Antibody variants against an eL8/eL30/eS12/Gadd45 domain protein

The target is Ribosomal protein eL8/eL30/eS12/Gadd45 domain-containing protein, from Aquificota: MGCLENKKLRKLGVSKENVKENLKKQIVNFLQLGWRSRQIKIGFDDSIKEIRKGKKGFLIVAEDIAERTKRNILREHKGEYFQIFKKAEIGHFLGRGEVGIIFVPETKFGLKLKNLLKQYLQLDTRR

The starting antibody Fv, numbered sequentially along each chain, is: VH: QVQLVQSGAEVKKPGASVKVSCKASGYTFIFFPIHWVRQAPGQGLEWMGYIWALFNVAKYNEKFRGKATMTSDTSASTAYMELSSLRSDDTAVYYCARTSDSSLSFLYWGQGTTVTVSS VL: DIVMTQSPSTLSASVGDRVTITCKASQDVGDDLAWYQQKPGKAPKLLISDATSLESGVPSRFSGSGSGTEFTLTISSLQPDDFATYFCQQVDELPYTFGQGTKLEIK

Modelled complex:
Amino acid sequence: MGCLENKKLRKLGVSKENVKENLKKQIVNFLQLGWRSRQIKIGFDDSIKEIRKGKKGFLIVAEDIAERTKRNILREHKGEYFQIFKKAEIGHFLGRGEVGIIFVPETKFGLKLKNLLKQYLQLDTRR
Amino acid sequence: QVQLVQSGAEVKKPGASVKVSCKASGYTFIFFPIHWVRQAPGQGLEWMGYIWALFNVAKYNEKFRGKATMTSDTSASTAYMELSSLRSDDTAVYYCARTSDSSLSFLYWGQGTTVTVSS
Amino acid sequence: DIVMTQSPSTLSASVGDRVTITCKASQDVGDDLAWYQQKPGKAPKLLISDATSLESGVPSRFSGSGSGTEFTLTISSLQPDDFATYFCQQVDELPYTFGQGTKLEIK
């Protein structure tokens, strides 16, 4: 996305920090909608079930997931994955207990969410 | 592929308001601001401001602050510009525009909406 | 606000001529300058972005040069389709501003 480059953001009169916060909020909103509309799967068991069926998609993996759990899911999932939230944060905005893993199918919804995640992480780098 | 389609021409009396729409297609609406540009009859182009759905933020050319209100409806992929307290010198063609992917130059333009204010 | 001043305001030329239009910025805008062509009743068409980058589908007889405060749009051999009004625009800082335009007319 050309408009989200840091140099261009300044010329649009917006700060990198504001953009990062709004993208993160949009990602949360998409995840909440995806959960309520059954467009995402949460938890290790439901996620690995979708992966083993051969469903195309990507993962959101909690930043503080146990290393063994991460290794086990990534042994099965060879595609993209993103880390942006802690387990407690995911649980909080989904109205559940801690959530370590989310599987997002490669639907129109999933591709929009992936684009938001990539944009956020591009901006989340220091400087 | 990227397309901006604007609402039709309007004829208004002084003191009225008008709301112009700009429906976007062919790209993800929230990732690009929609800019608004005015052109009075026989005159040049004036940048009025933009609305950026991602942030729900409008930035205005100070000349049009208080005159123009820019909003959007993400579910409809549509930007709006409302002009209030219309005067005869608000008679113009109003364009919406979006940048290219690689620059801040306006590659995609709506067809324009003519607003005529006459007593 | 950055003032963009174009010269000339009106230019009469013949098919085959080399045409030059100048745009001056009241302060340094780097390379953040665009050139547009506009025909009556139509939206502007982007010709040049970033001072020198020709947009896809724009004929190679169009070129842009300059940086900082002074910019030039050149048409190397004028064609009948090129009679129009031309605008420069800076996109370096808000508010973005256009030049007043140059009307290119058939001699």
């Amino acid at each position: 996305m050309g408009c989200l480059e840091n140099k261009k953001l300044r010329k649009l009169g917006v700060s990198k920090e504001n953009v990062k916060e709004n993208l993160k909020k949009q990602i949360v909103n998409f995840l909440q909608l995806g959960w309520r509309s059954r467009q995402i799967k949460i938890g290790f068991d439901d996620s690995i079930k979708e992966i083993r069926k051969g469903k195309k998609g990507f993962l959101i993996v909690a930043e503080d997931i146990a290393e063994r759990t991460k290794r086990n899911i990534l042994r099965e999932h060879k595609g993209e994955y993103f880390q942006i939230f802690k387990k407690a944060e995911i649980g909080h905005f989904l109205g559940r207990g801690e959530v370590g893993i989310i599987f997002v199918p490669e639907t129109k919804f999933g591709l929009k969410l992936k684009n938001l995640l990539k944009q956020y992480l591009q901006l989340d780098t220091r400087r | 592929q990227v397309q901006l389609v604007q609402s039709g021409a309007e004829v208004k009396k002084p003191g009225a308001s008008v709301k112009v729409s700009c429906k976007a297609s062919g790209y993800t609406f929230i990732f690009f601001p929609i800019h608004w540009v005015r052109q009075a009859p026989g005159q040049g182009l004036e940048w009025m401001g933009y609305i950026w759905a991602l942030f729900n933020v409008a930035k205005y050319n100070e000349k049009f602050r208080g005159k123009a209100t820019m909003t959007s409806d993400t579910s409809a992929s549509t930007a709006y510009m409302e002009l209030s307290s219309l005067r005869s010198d608000d008679t113009a063609v109003y364009y919406c525009a979006r940048t290219s992917d690689s620059s801040l130059s306006f590659l995609y333009w709506g067809q324009g909406t003519t607003v005529t204010v006459s007593s | 606000d950055i003032v963009m001043t174009q010269s000339p305001s009106t230019l009469s030329a013949s098919v085959g001529d080399r045409v030059t239009i100048t745009c001056k910025a009241s302060q340094d805008v780097g390379d953040d300058l665009a050139w547009y062509q506009q025909k009556p009743g139509k939206a502007p068409k982007l010709l040049i972005s970033d001072a020198t980058s020709l947009e896809s589908g724009v004929p190679s007889r169009f070129s842009g040069s300059g940086s900082g405060t002074e910019f030039t749009l050149t048409i190397s051999s004028l064609q009948p389709d090129d009679f129009a009004t031309y605008f420069c625009q800076q996109v370096d800082e808000l508010p973005y501003t256009f030049g007043q335009g140059t009307k290119l007319e058939i001699k």

All structures and binding outcomes here are computed predictions, not measurements.

What happens when heavy W52F, heavy F55L and light D32L are combined? Heavy W52 rests on target C3, L4, L9 and L12, heavy F55 on target N18, V19 and N22, and light D32 forms a salt bridge with target K11. The variant scores far below the start, which remains the current lead. No reliable pose emerges, so lost packing and lost charge pairing are only possible explanations.

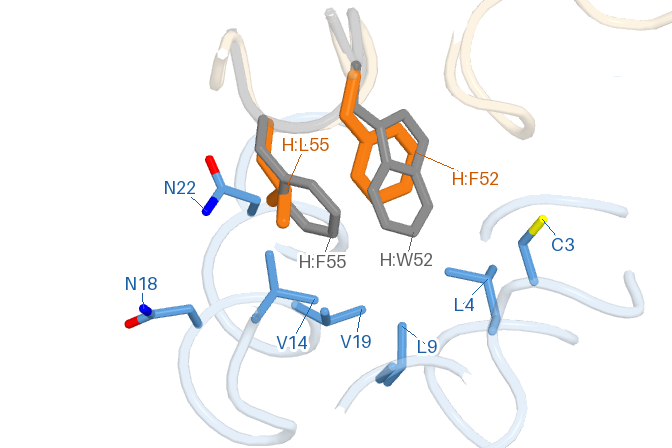
Heavy W52F and F55L are overlaid on the earlier pose near target L9 and V19, with old side chains gray, new ones orange and target residues blue. The close-ups each come from a single predicted structure, whose polar contacts are dashed; the discussion ignores those that don't recur across predictions.

How does heavy F31I fare, where the phenylalanine touches target M1, N115, L116 and Q119? It is predicted to be advantageous and becomes the current lead. Isoleucine meets target C3, L23 and Q119, and the pose shifts, bringing heavy I30 against target L116. The smaller side chain may let the loop settle better.

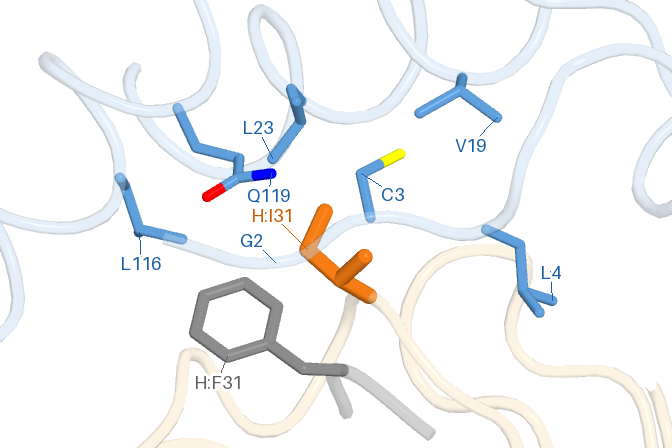
Heavy F31I is shown with target C3, L23, L116 and Q119.

What about heavy L104V with light D50L and V91N? Heavy L104 lies against target L4, K8, K11 and L12, light D50 pairs with target K8, and light V91 grazes target K11. This step scores below the current lead and is dropped. In a shifted pose, valine keeps only target K8 and K11, while both new light residues graze K11. The lost salt bridge may contribute, though no mutation is isolated.

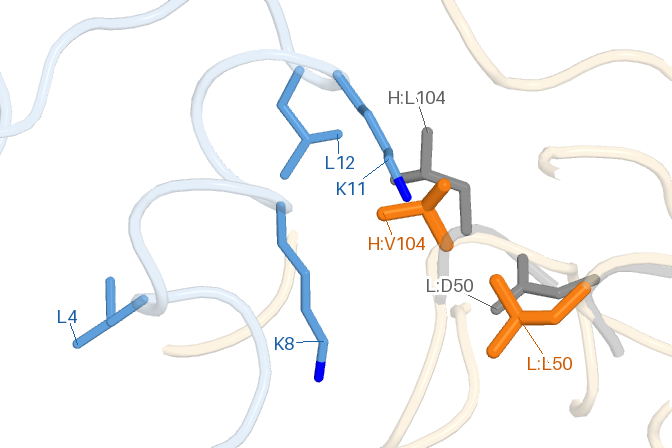
Heavy L104V and light D50L appear beside target L4, K8, K11 and L12.

What does heavy L104R do alone, at that same leucine beside target L4, K8, K11 and L12? By the model, the variant is far less likely to bind, and leucine stays. The complex cannot be placed with confidence. Arginine probably brings an unwelcome positive charge next to the target lysines.

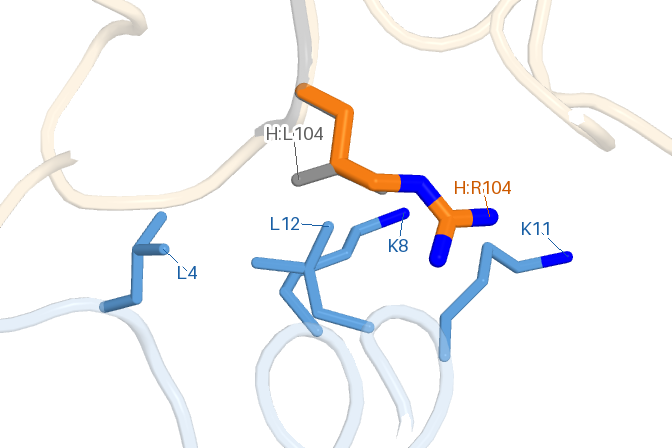
Heavy L104R is overlaid on the earlier pose near target L4, K8, K11 and L12.

How do heavy T28S, F32I and L104Q fare together? The threonine skims target M1, N115, L116 and Q119, the phenylalanine covers target G2, C3 and L4, and the leucine sits as before. The set is predicted to be severely damaging and is discarded. Without a dependable pose the cause is uncertain, though polar glutamine may replace leucine's hydrophobic packing poorly.

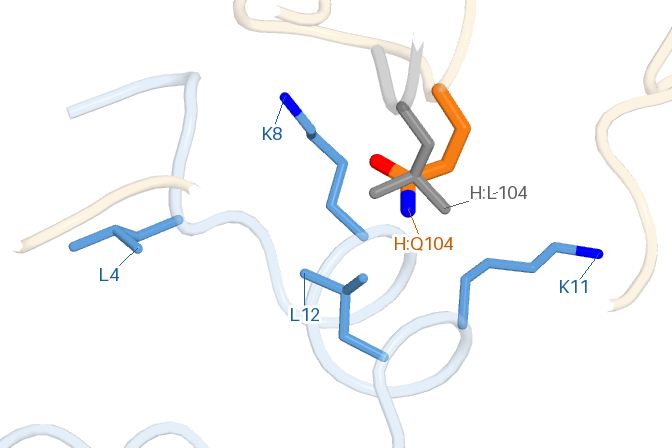
Heavy L104Q is shown with target L4, K8, K11 and L12.

What if that threonine, skimming target M1, N115, L116 and Q119, changes alone through heavy T28V? The variant scores above the current lead and replaces it. Valine settles against target N115 and Q119. Exchanging a hydroxyl for a methyl group likely improves packing on this helix.

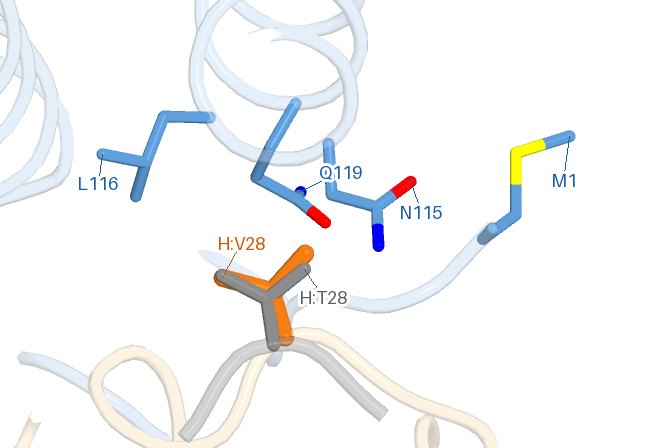
Heavy T28V appears beside target M1, N115, L116 and Q119.

What follows from heavy V28F with heavy F55I? The valine touches target N115 and Q119, and heavy F55 touches target V14, N18, V19 and N22. The model finds this variant more likely to bind, and both mutations are kept. As the pose shifts, heavy F28 reaches target F30, K112, N115 and L116, while heavy I55 retains target V14, V19 and N22. The new ring's reach may help, although the effects are not separated.

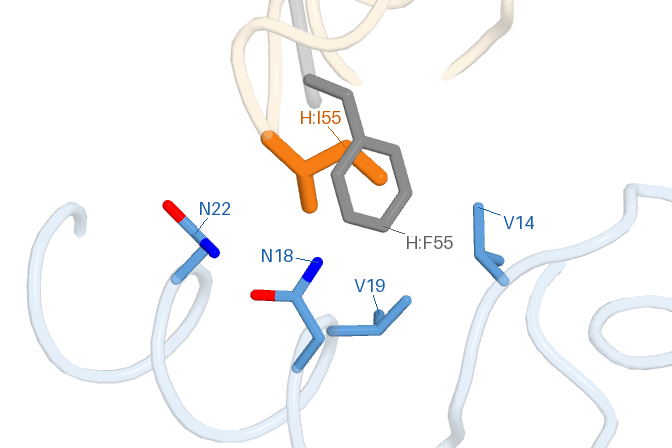
Heavy F55I is shown with target V14, N18, V19 and N22.

What is the effect of light Y96F, where the tyrosine hydrogen-bonds to the backbone of target K11? It is predicted to be tolerated, with no clear gain, so the current lead stands. Phenylalanine lies against target K11 and L12, perhaps offsetting the lost bond.

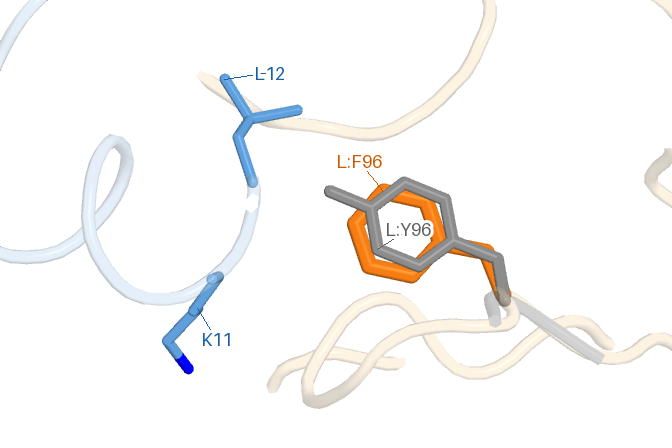
Light Y96F appears beside target K11 and L12.

How does heavy F28I fare, replacing the ring against target F30, K112, N115 and L116? It scores far below the current lead, and phenylalanine stays. Isoleucine keeps target K112 and N115 but misses F30 and L116, suggesting that reaching these hydrophobic residues matters.

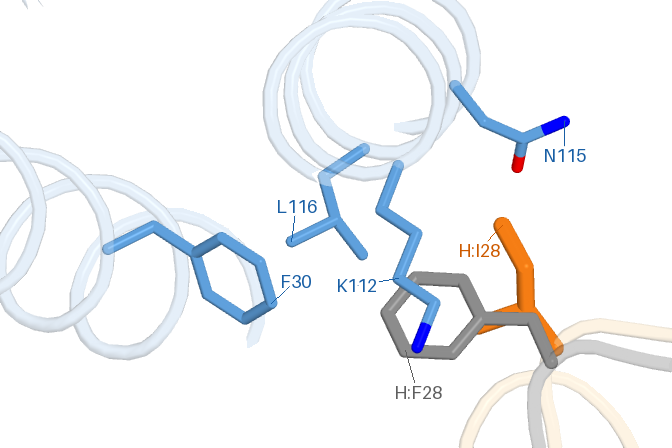
Heavy F28I is shown with target F30, K112, N115 and L116.

What about heavy Y50W with heavy L104I? The tyrosine touches target L12 and hydrogen-bonds to its backbone, while the leucine meets target K8, K11 and L12. The pair scores about level with the current lead and is not adopted. Tryptophan keeps the bond and adds target V14, whereas isoleucine gives up target L12. Both largely preserve the original chemistry, which may explain the tolerance.

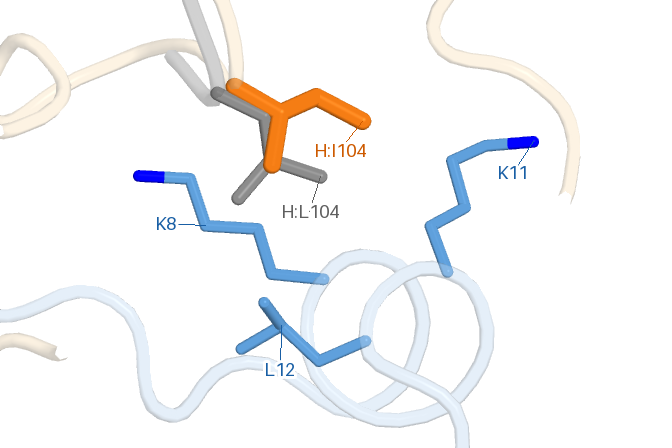
Heavy L104I appears beside target K8, K11 and L12.

What comes of heavy F28Y with light D32Y? The phenylalanine contacts target F30, K112, N115 and L116, and the aspartate pairs with target K11. The variant is less likely to bind, by the model, and is set aside. Heavy Y28 loses target F30 and N115, and light Y32 touches target K7 and K11 without a salt bridge. Either loss could be responsible.

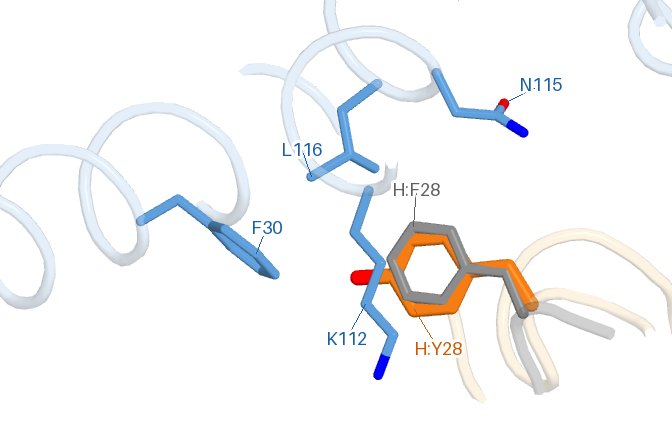
Heavy F28Y is shown with target F30, K112, N115 and L116.

What does light D92K do, reversing the charge of another salt-bridge partner of target K11? The mutation is predicted to be tolerated, leaving the current lead unchanged. The new lysine only brushes target K11. This bridge seems dispensable, perhaps because light D32 can still pair with that residue.

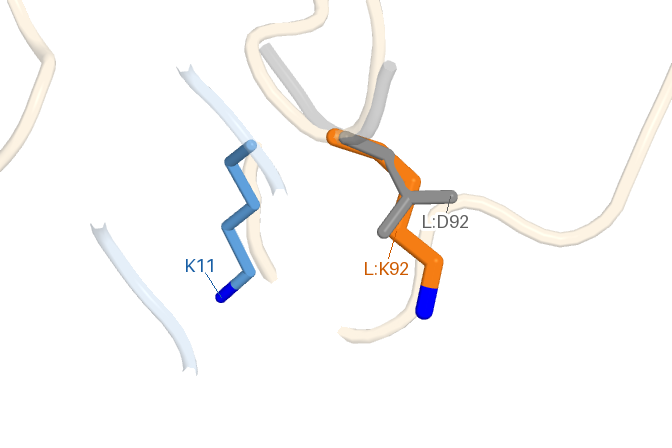
Light D92K appears beside target K11.

How do heavy I31P and S103T fare? The isoleucine now only grazes target C3, L4, N115 and L116, and the serine grazes target K8. This step is predicted to be severely damaging and is dropped. Proline meets target M1, threonine still grazes target K8, and heavy F28 loses target F30 and L116. Proline may distort the loop carrying that ring, though its effect is not isolated.

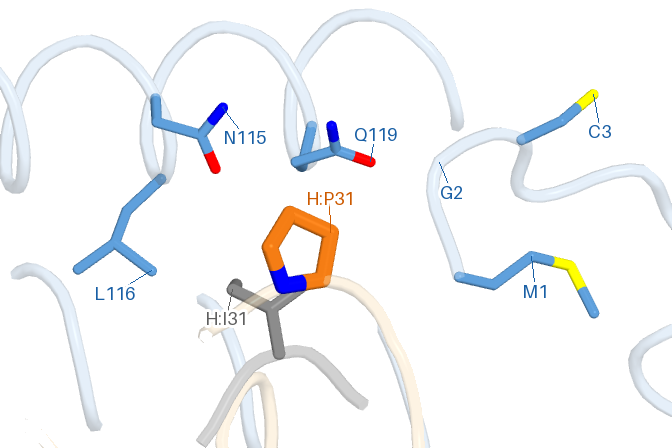
Heavy I31P is shown with target M1, C3, N115 and L116.

What happens with heavy I31L, heavy W52F and light Y96F? The isoleucine skims target C3, L4, N115 and L116, the tryptophan covers target L4, L9, L12 and V19, and the tyrosine bonds to the backbone of target K11. The variant scores above the current lead and takes its place. Heavy L31 rests on target N115, heavy F52 on target L4, and light F96 on target L12. Heavy L54 and I55 gain target N22 and N18, respectively. With packing reduced at heavy 52, the contacts do not clearly explain the gain, and no single mutation can be credited.

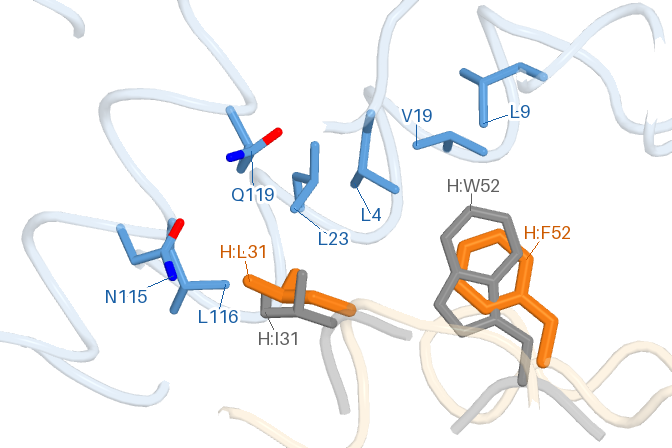
Heavy W52F and I31L appear with target L4, L9, V19, N115 and L116.

This design is the best overall and scores far above the start, with a confidently modeled interface. It carries heavy T28F, F31L, W52F and F55I and light Y96F: VH: QVQLVQSGAEVKKPGASVKVSCKASGYFFILFPIHWVRQAPGQGLEWMGYIFALINVAKYNEKFRGKATMTSDTSASTAYMELSSLRSDDTAVYYCARTSDSSLSFLYWGQGTTVTVSS VL: DIVMTQSPSTLSASVGDRVTITCKASQDVGDDLAWYQQKPGKAPKLLISDATSLESGVPSRFSGSGSGTEFTLTISSLQPDDFATYFCQQVDELPFTFGQGTKLEIK

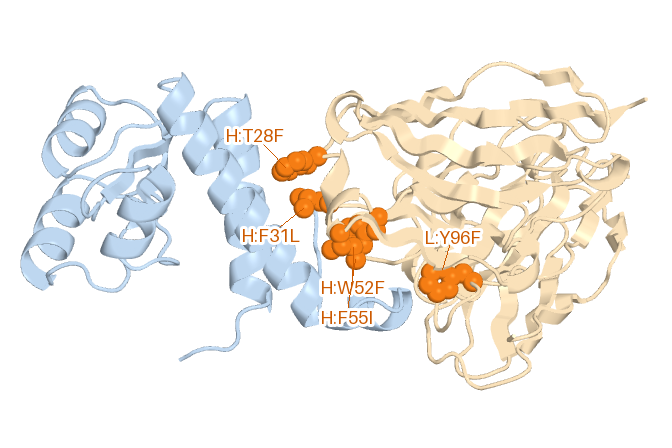
The whole final complex shows the target in pale blue and the binder in pale orange, with side chains that differ from the start as orange spheres.

The predictions favor phenylalanine at heavy 28, reaching target F30 and L116, and an aliphatic residue such as leucine or isoleucine at heavy 31. They also favor a hydrophobic residue at heavy 104 beside target K8 and K11. In the best design, heavy P33 and Y50 and light L94 and F96 surround target L12, heavy F52 meets target L4, and heavy L54 and I55 cover the helix around target N22. Near target K11, aspartate may be worth keeping at light 32 but appears optional at light 92.

The clearest things to avoid are isoleucine in place of heavy F28 and arginine at heavy 104. Proline at heavy 31 and glutamine at heavy 104 are also suspect, though each is seen only alongside other mutations.